# Fitting an antibody Fv to a DUF6455 domain

A surface that mixes charged and nonpolar side chains poses a double problem: a binder must cover the greasy patches while leaving nearby charges either solvated or paired. The largely helical site considered here, on a DUF6455 domain-containing protein from Rhodobacterales, is such a surface. All structures and binding effects below are computed, and none is an experimental observation.

Target sequence: MQSYQKISRHARLVEHMADALGVDLVENLMEGVLTPEELDAAVLSCTGCPNPEGCDHWLETHDDGQAEETPDYCRNAQLFRELRALARD

Starting Fv: VH: EVQLVESGGGLVQPGGSLRLSCAASGFDIDDYYTHWVRQAPGKGLEWVAYIQAKARYTSYADSVKGRFTISADTSKNTAYLQMNSLRAEDTAVYYCAREGDTERDSQDLAYWGQGTLVTVSS VL: DIQMTQSPSSLSASVGDRVTITCRASQSIIILLAWYQQKPGKAPKLLIYSASNLESGVPSRFSGSGSGTDFTLTISSLQPEDFATYYCQQAILSPTTFGQGTKVEIK

Modelled complex:
Amino acid sequence: MQSYQKISRHARLVEHMADALGVDLVENLMEGVLTPEELDAAVLSCTGCPNPEGCDHWLETHDDGQAEETPDYCRNAQLFRELRALARD
Amino acid sequence: EVQLVESGGGLVQPGGSLRLSCAASGFDIDDYYTHWVRQAPGKGLEWVAYIQAKARYTSYADSVKGRFTISADTSKNTAYLQMNSLRAEDTAVYYCAREGDTERDSQDLAYWGQGTLVTVSS
Amino acid sequence: DIQMTQSPSSLSASVGDRVTITCRASQSIIILLAWYQQKPGKAPKLLIYSASNLESGVPSRFSGSGSGTDFTLTISSLQPEDFATYYCQQAILSPTTFGQGTKVEIK
């Protein structure tokens, strides 16, 4: 069962992953590039991450917004790849 | 006991600058997200910024981005809000607030200071 | 920004009444919603976090429910100290945003 702690932690991880990749989630939502359903799915998918502690450490070492891709275990890798490609347009 | 005490508010002219302080006690500011939230007279709450100094995370509301800078001095256990290019619409009581226990890891604000008033007027 | 709309903007009630305040998000925030109480001249006080979890020290007459876009704060039996303004807050994304507030007044 998903606990509120897991949902809140992974919402924060999704936000920080976007920041590390130079993706502005709120702007993408406002412009319709990211749907609310995709955001919800990203947070819930992140709760199934095999390595959330490694994700925390990875984020601490990628704090300049210049990362080109997620860690290889990230369940949201395809979503972020797509959003990052659009942000560079 | 967890406490947050804001200071540095006052009267300032448009275009001026002011630095607010949030002195923390009962916890290490480096371990938590610290937020600034403001409230204009007679209005609702508006989030301004947060910092997590250990992880070097910062975030700003669009209305203050480029004008305000949040920072922390962990040796003094204090967070700061440097406010530049102040405008009349920045007039508000400024609260600092800390998130709840790290186990929750959520943006709910469990501890608040008393607030410090900033008035931007000519 | 994710917009938070509270209903009603104000209400009048008597001690002992059951009070219900609603908050609607412009999009799903899953369960990442908090409720605050604020009295004049005071800082806000956290009541409920993650939609339904009661903050320590908050009386059990307060409860929260909801998920997705629609959330409710309930005061089961209003007490004199509960006359205040209540705010909801979405906690899913920065910038975190607050509802416009609901003022609960003595009838």

HC and LC denote the heavy and light chains, each numbered sequentially rather than by an antibody convention. In the starting model, the HC loops meet a polar stretch of the target that includes S8, R9, R12, E15 and H16. The LC covers target Y4, I7, L25, V26, L39 and V43 and hydrogen bonds to target E15 and D40. Each round is built on, and compared with, the best design so far, called the template.

## Round 1

Changing S to V at LC position 28, in CDR-L1, makes predicted binding much weaker. The serine hydrogen bonds to target D40, which valine's nonpolar side chain cannot do. The variant yields no reliable binding geometry, so its contacts cannot be read, but leaving the carboxylate without this partner is a plausible cause. The template keeps serine.

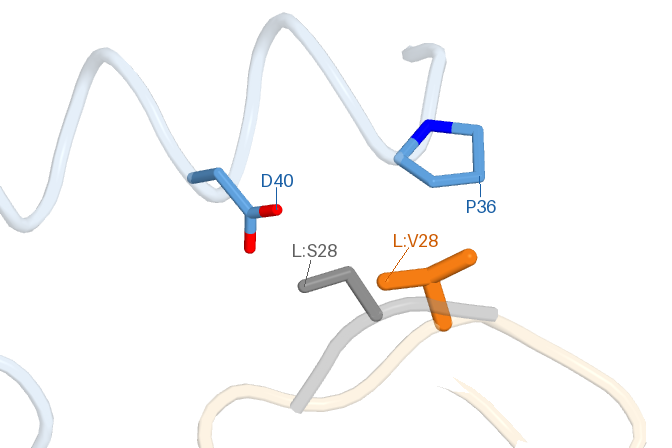
S to V at LC position 28 near target P36 and D40, with the old side chain in gray, the new one in orange and target residues in blue. Only one of the repeated predictions is pictured each time, with dashes for its possible hydrogen bonds; the text follows the consensus of the predictions, so the two can differ.

## Round 2

The substitution of Q to R at HC position 107, in CDR-H3, is expected to enhance affinity. Glutamine rests against target R12, whereas arginine forms a salt bridge with target E15. This also brings a positive charge close to target R12, but the new ion pair apparently outweighs the repulsion, perhaps helped by HC E99 and D105, which pair with that target arginine in the starting model. HC R107 enters the template.

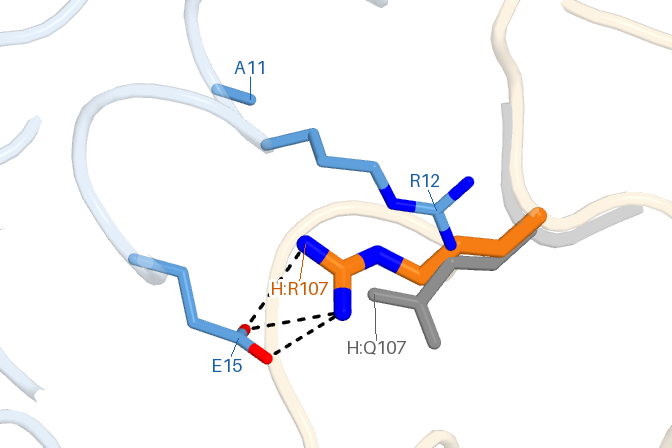
Q to R at HC position 107, with target A11, R12 and E15.

## Round 3

With I to L at LC position 30, in CDR-L1, the result is a predicted gain. Both isomers lie against target I7, D40 and V43, so the contacts offer no clear explanation, although leucine's branching farther from the backbone may fit this mostly nonpolar patch better. Elsewhere, HC D105 acquires a salt bridge to target R9, and HC R104 loses a backbone hydrogen bond to target S8. The leucine is carried forward.

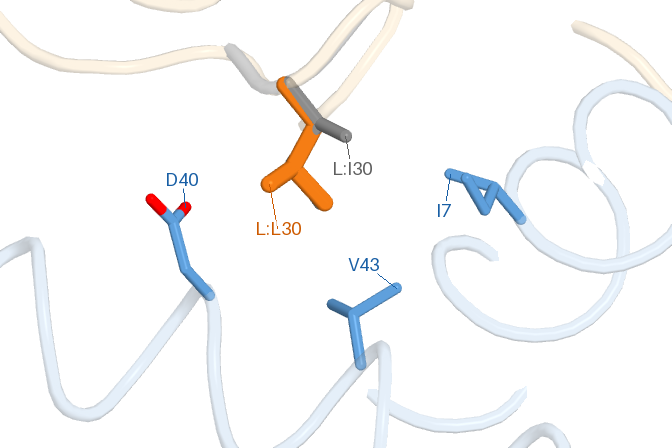
I to L at LC position 30, with target I7, D40 and V43.

## Round 4

Replacing R with L at HC position 104, in CDR-H3, leaves predicted binding about the same. Arginine only grazes target Q5 and S8, while leucine settles against target Q5. The salt bridge between HC D105 and target R9 disappears. These changes may offset each other, or both may matter little. The template is unchanged.

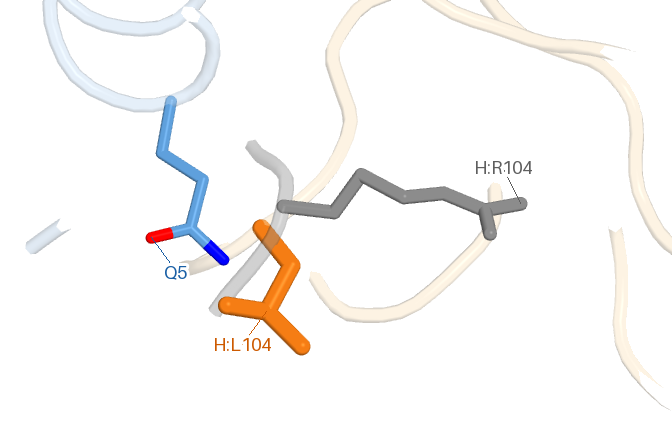
R to L at HC position 104, with target Q5.

## Round 5

Two substitutions, D to F at HC position 105 and I to Y at LC position 92, are together predicted to boost binding greatly. In CDR-H3, the aspartate forms salt bridges with target R9 and R12 and a backbone hydrogen bond to target S8. Phenylalanine gives these up and lies against target M1, S8 and R9. In CDR-L3, the isoleucine only skims target A11, E15, L39 and D40, whereas tyrosine makes firm contact with target A11, L39 and V43 and hydrogen bonds to target D40.

Exposed salt bridges compete with water and often contribute modestly, so burying more surface under aromatic rings may be the better bargain. Tyrosine also offers a hydroxyl where nonpolar residues border an acid. The benefit cannot be divided between the substitutions, and both join the template.

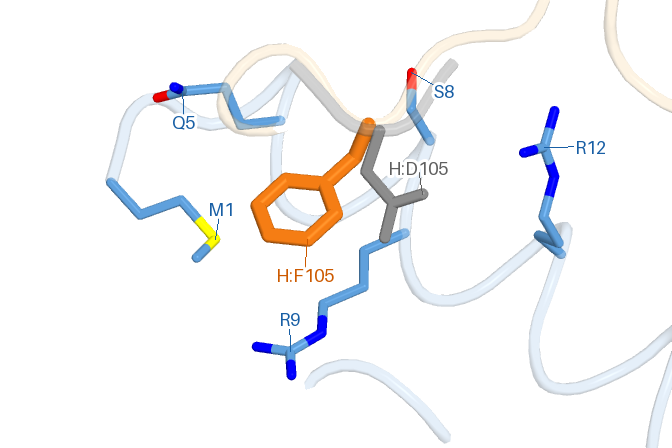
D to F at HC position 105, with target M1, Q5, S8, R9 and R12.

## Round 6

Pairing N to I at LC position 53 with S to T at LC position 94 has no appreciable predicted effect. In CDR-L2, isoleucine sits against target Y4 as asparagine does. In CDR-L3, threonine retains a hydroxyl and reproduces serine's side-chain and backbone hydrogen bonds to target E15. The same interactions persist, and neither substitution is adopted.

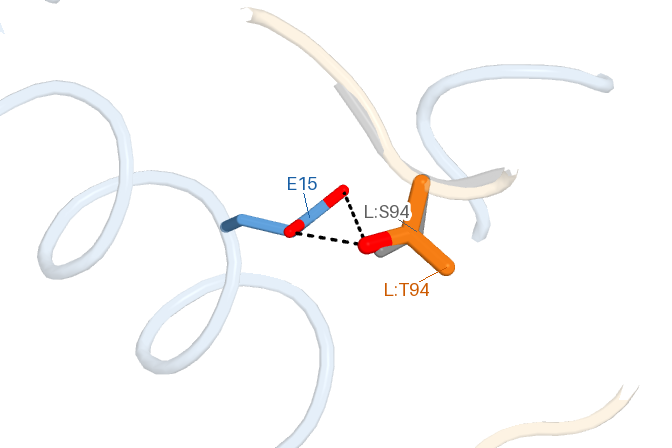
S to T at LC position 94, with target E15.

## Round 7

For Y to H at HC position 57, in CDR-H2, predicted affinity holds steady. Either ring lies against target H16, suggesting that this contact needs neither the size nor the hydroxyl of tyrosine. The template retains tyrosine.

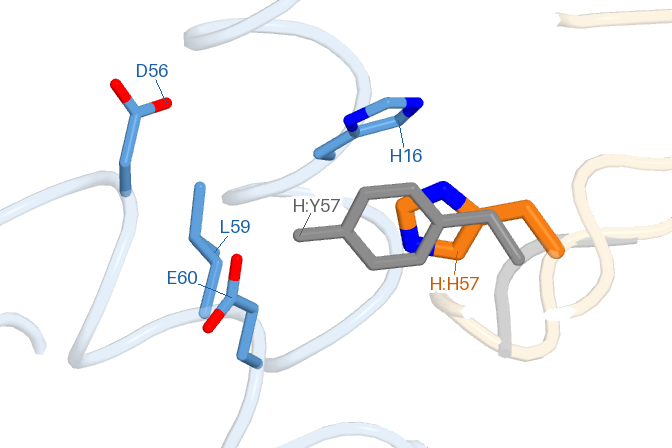
Y to H at HC position 57, with target H16, D56, L59 and E60.

## Round 8

The combination of E to H at HC position 103 and L to Y at LC position 93 is predicted to impair binding severely. In the template, the CDR-H3 glutamate makes a backbone hydrogen bond to target Q5, and the CDR-L3 leucine nestles against target L25, V26 and L39. The variant binds in a different orientation: histidine merely brushes target D40, while tyrosine contacts target R12 and hydrogen bonds to target E15.

A larger, more polar ring may fit poorly in the aliphatic patch that leucine occupies, though the histidine could also be responsible. Both substitutions are discarded.

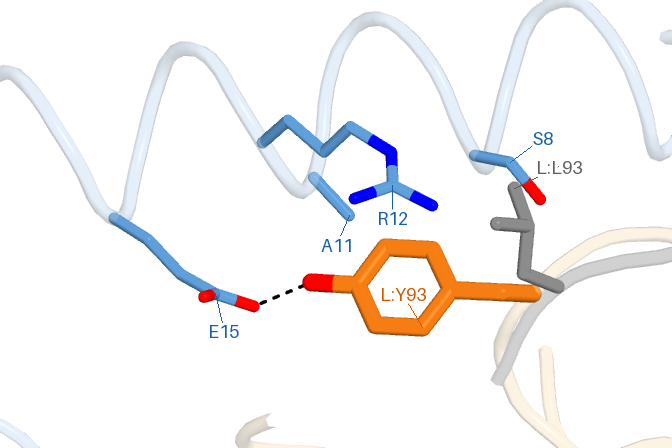
L to Y at LC position 93, with the old binder overlaid on the new pose and target S8, A11, R12 and E15 drawn.

## Round 9

Changing F to Y at HC position 105 gives neither a predicted gain nor a loss. The ring still covers target M1, S8 and R9, and the added hydroxyl finds no hydrogen-bonding partner on the target. The shared aromatic surface seems to be what counts, and phenylalanine stays.

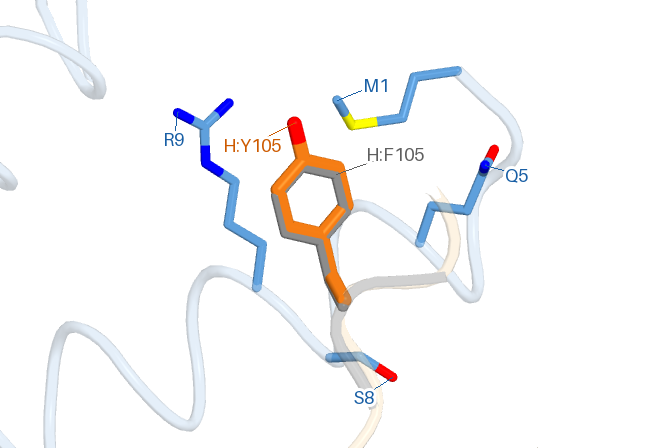
F to Y at HC position 105, with target M1, Q5, S8 and R9.

## Round 10

Introducing R to L at HC position 104 together with N to I at LC position 53 is expected to reduce affinity sharply. In the template, the arginine lightly touches target Y4, Q5 and S8, and the asparagine rests on target Y4. The Fv shifts in the variant, and neither new residue keeps a stable target contact. HC E103 loses its backbone hydrogen bond to target Q5, and HC F105 leaves target M1 and S8.

Each substitution was tolerated in another context, in rounds 4 and 6. The pair may loosen the hold on the target's N-terminal helix, but the contacts do not show why. The template stands.

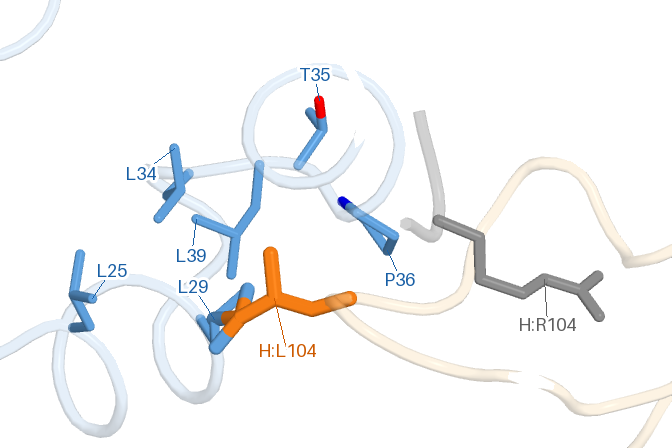
R to L at HC position 104, with the old binder overlaid on the new pose and target L25, L29, L34, T35, P36 and L39 drawn.

## Round 11

With S to E at HC position 106 and S to T at LC position 94, predicted binding is essentially unchanged. The CDR-H3 serine is marginally in touch with target S8 and R12. Glutamate only grazes target S8, forming no salt bridge with the nearby arginine. Threonine again preserves the hydrogen bonds to target E15.

Elsewhere, HC F105 exchanges packing against target S8 for a backbone hydrogen bond to it, LC L93 gains contact with target E15, and HC E103 loses its bond to target Q5. Neither substitution is kept.

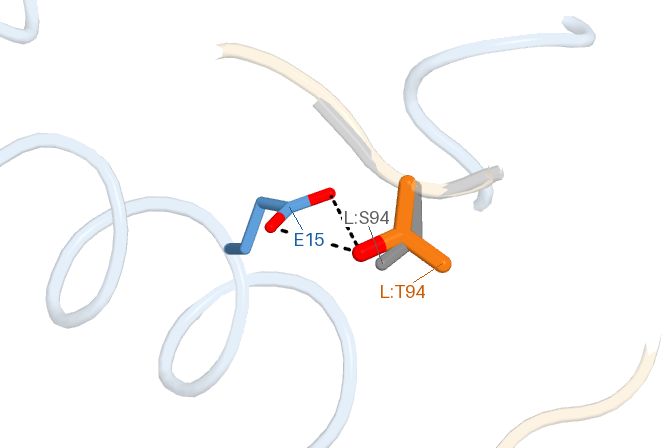
S to T at LC position 94, shown beside target E15.

## Round 12

Combining D to S at HC position 30 with S to T at LC position 94 makes little difference to expected affinity. The CDR-H1 position has no persistent target contact with either side chain, so removing its charge plausibly matters little. The threonine engages target E15 as serine does. The template remains as it is.

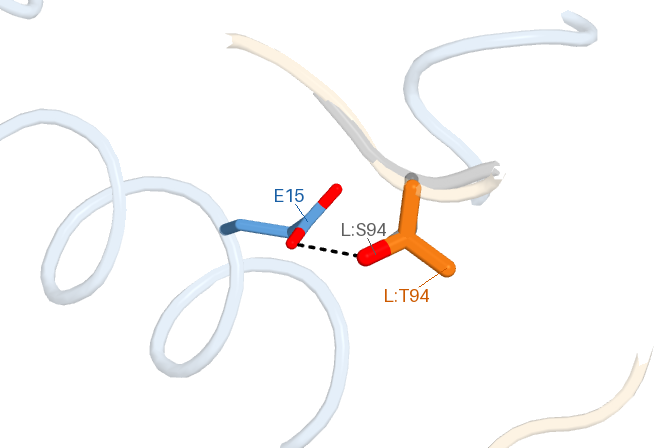
S to T at LC position 94 and its neighbor, target E15.

## Round 13

Tested alone on the current template, R to L at HC position 104 leaves predicted binding level. Arginine's glancing contacts with target Y4, Q5 and S8 become a glancing contact with Q5. HC F105 trades packing on target S8 for a backbone hydrogen bond, LC Y92 gains a hydrogen bond to the backbone of target D40, and HC E103 loses its bond to target Q5.

This leucine alone therefore does not account for the predicted loss in round 10. It offers no advantage either and is not retained.

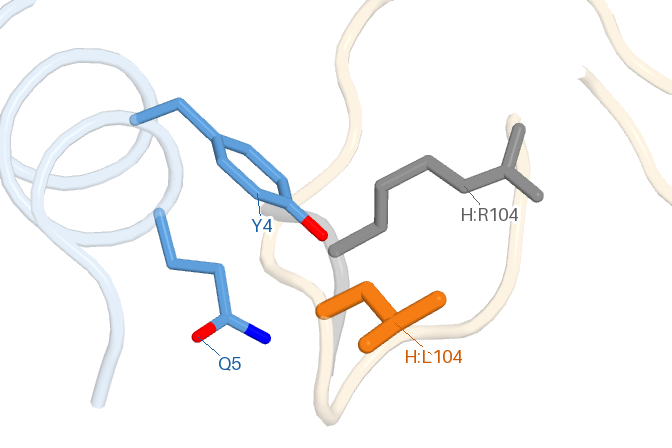
R to L at HC position 104, with target Y4 and Q5.

## Round 14

A to G at HC position 55, in CDR-H2, is predicted to have little effect on binding. Alanine contacts target E60, while glycine, lacking the methyl group, scarcely reaches it. This small contact appears dispensable, but with nothing gained the template keeps alanine.

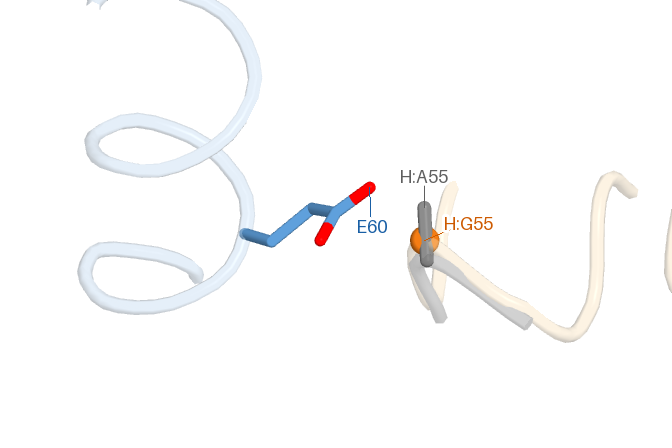
A to G at HC position 55, with target E60.

## Round 15

D to S at HC position 30 and T to I at HC position 34 together leave expected affinity much as it was. Neither CDR-H1 position engages the target consistently, before or after substitution, which fits the neutral result. Neither change is carried forward.

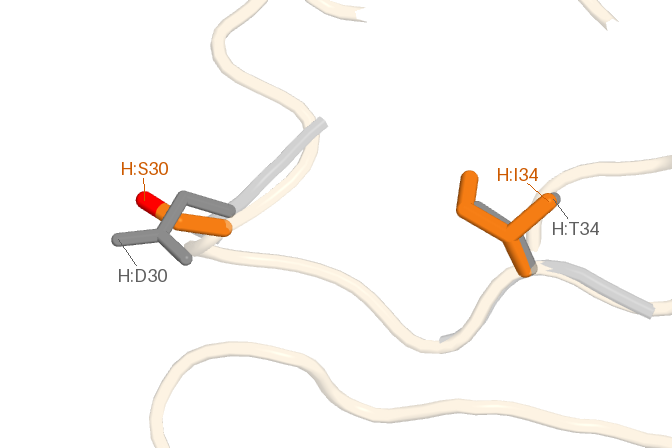
D to S at HC position 30 and T to I at HC position 34, with no target residue close enough to be drawn.

## The resulting design

The best design is the template established in round 5, carrying HC F105 and R107 with LC L30 and Y92. Its predicted binding is much stronger than that of the starting Fv, and its interface is modelled with confidence.

Final Fv: VH: EVQLVESGGGLVQPGGSLRLSCAASGFDIDDYYTHWVRQAPGKGLEWVAYIQAKARYTSYADSVKGRFTISADTSKNTAYLQMNSLRAEDTAVYYCAREGDTERFSRDLAYWGQGTLVTVSS VL: DIQMTQSPSSLSASVGDRVTITCRASQSILILLAWYQQKPGKAPKLLIYSASNLESGVPSRFSGSGSGTDFTLTISSLQPEDFATYYCQQAYLSPTTFGQGTKVEIK

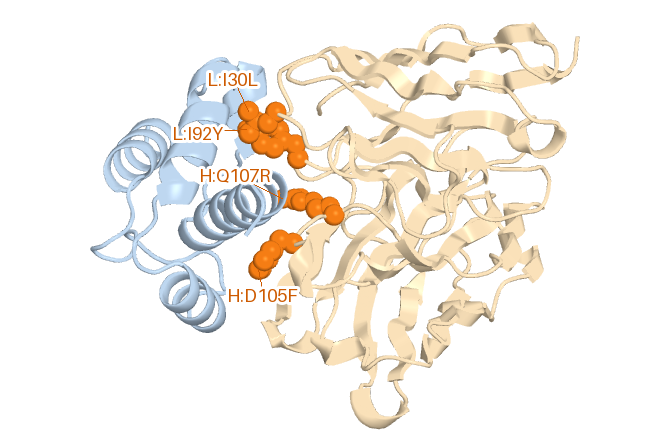
The final complex, with the target in pale blue, the binder in pale orange and side chains that differ from the start as orange spheres.

## What the predictions favor

On the LC side, the predictions favor nonpolar packing with well-placed hydroxyls. Leucine at LC position 30 covers target I7 and V43, and leucine at LC position 93 meets target L25, V26 and L39. Tyrosine at LC position 92 spans target A11, L39 and V43 and shares target D40 with the serine at LC position 28. Serine or threonine at LC position 94 serves target E15.

On the HC side, they favor arginine at position 107 to pair with target E15, while HC E99 pairs with target R12. Phenylalanine or tyrosine suits HC position 105 over target M1, S8 and R9, although its advantage over aspartate is seen only together with LC Y92. Either tyrosine or histidine at HC position 57 can meet target H16.

The changes to avoid are valine at LC position 28, tyrosine at LC position 93 combined with histidine at HC position 103, and leucine at HC position 104 combined with isoleucine at LC position 53. The substitutions tried at marginal or noncontacting positions on the HC periphery bring no predicted benefit, and changes tolerated separately need checking again when combined.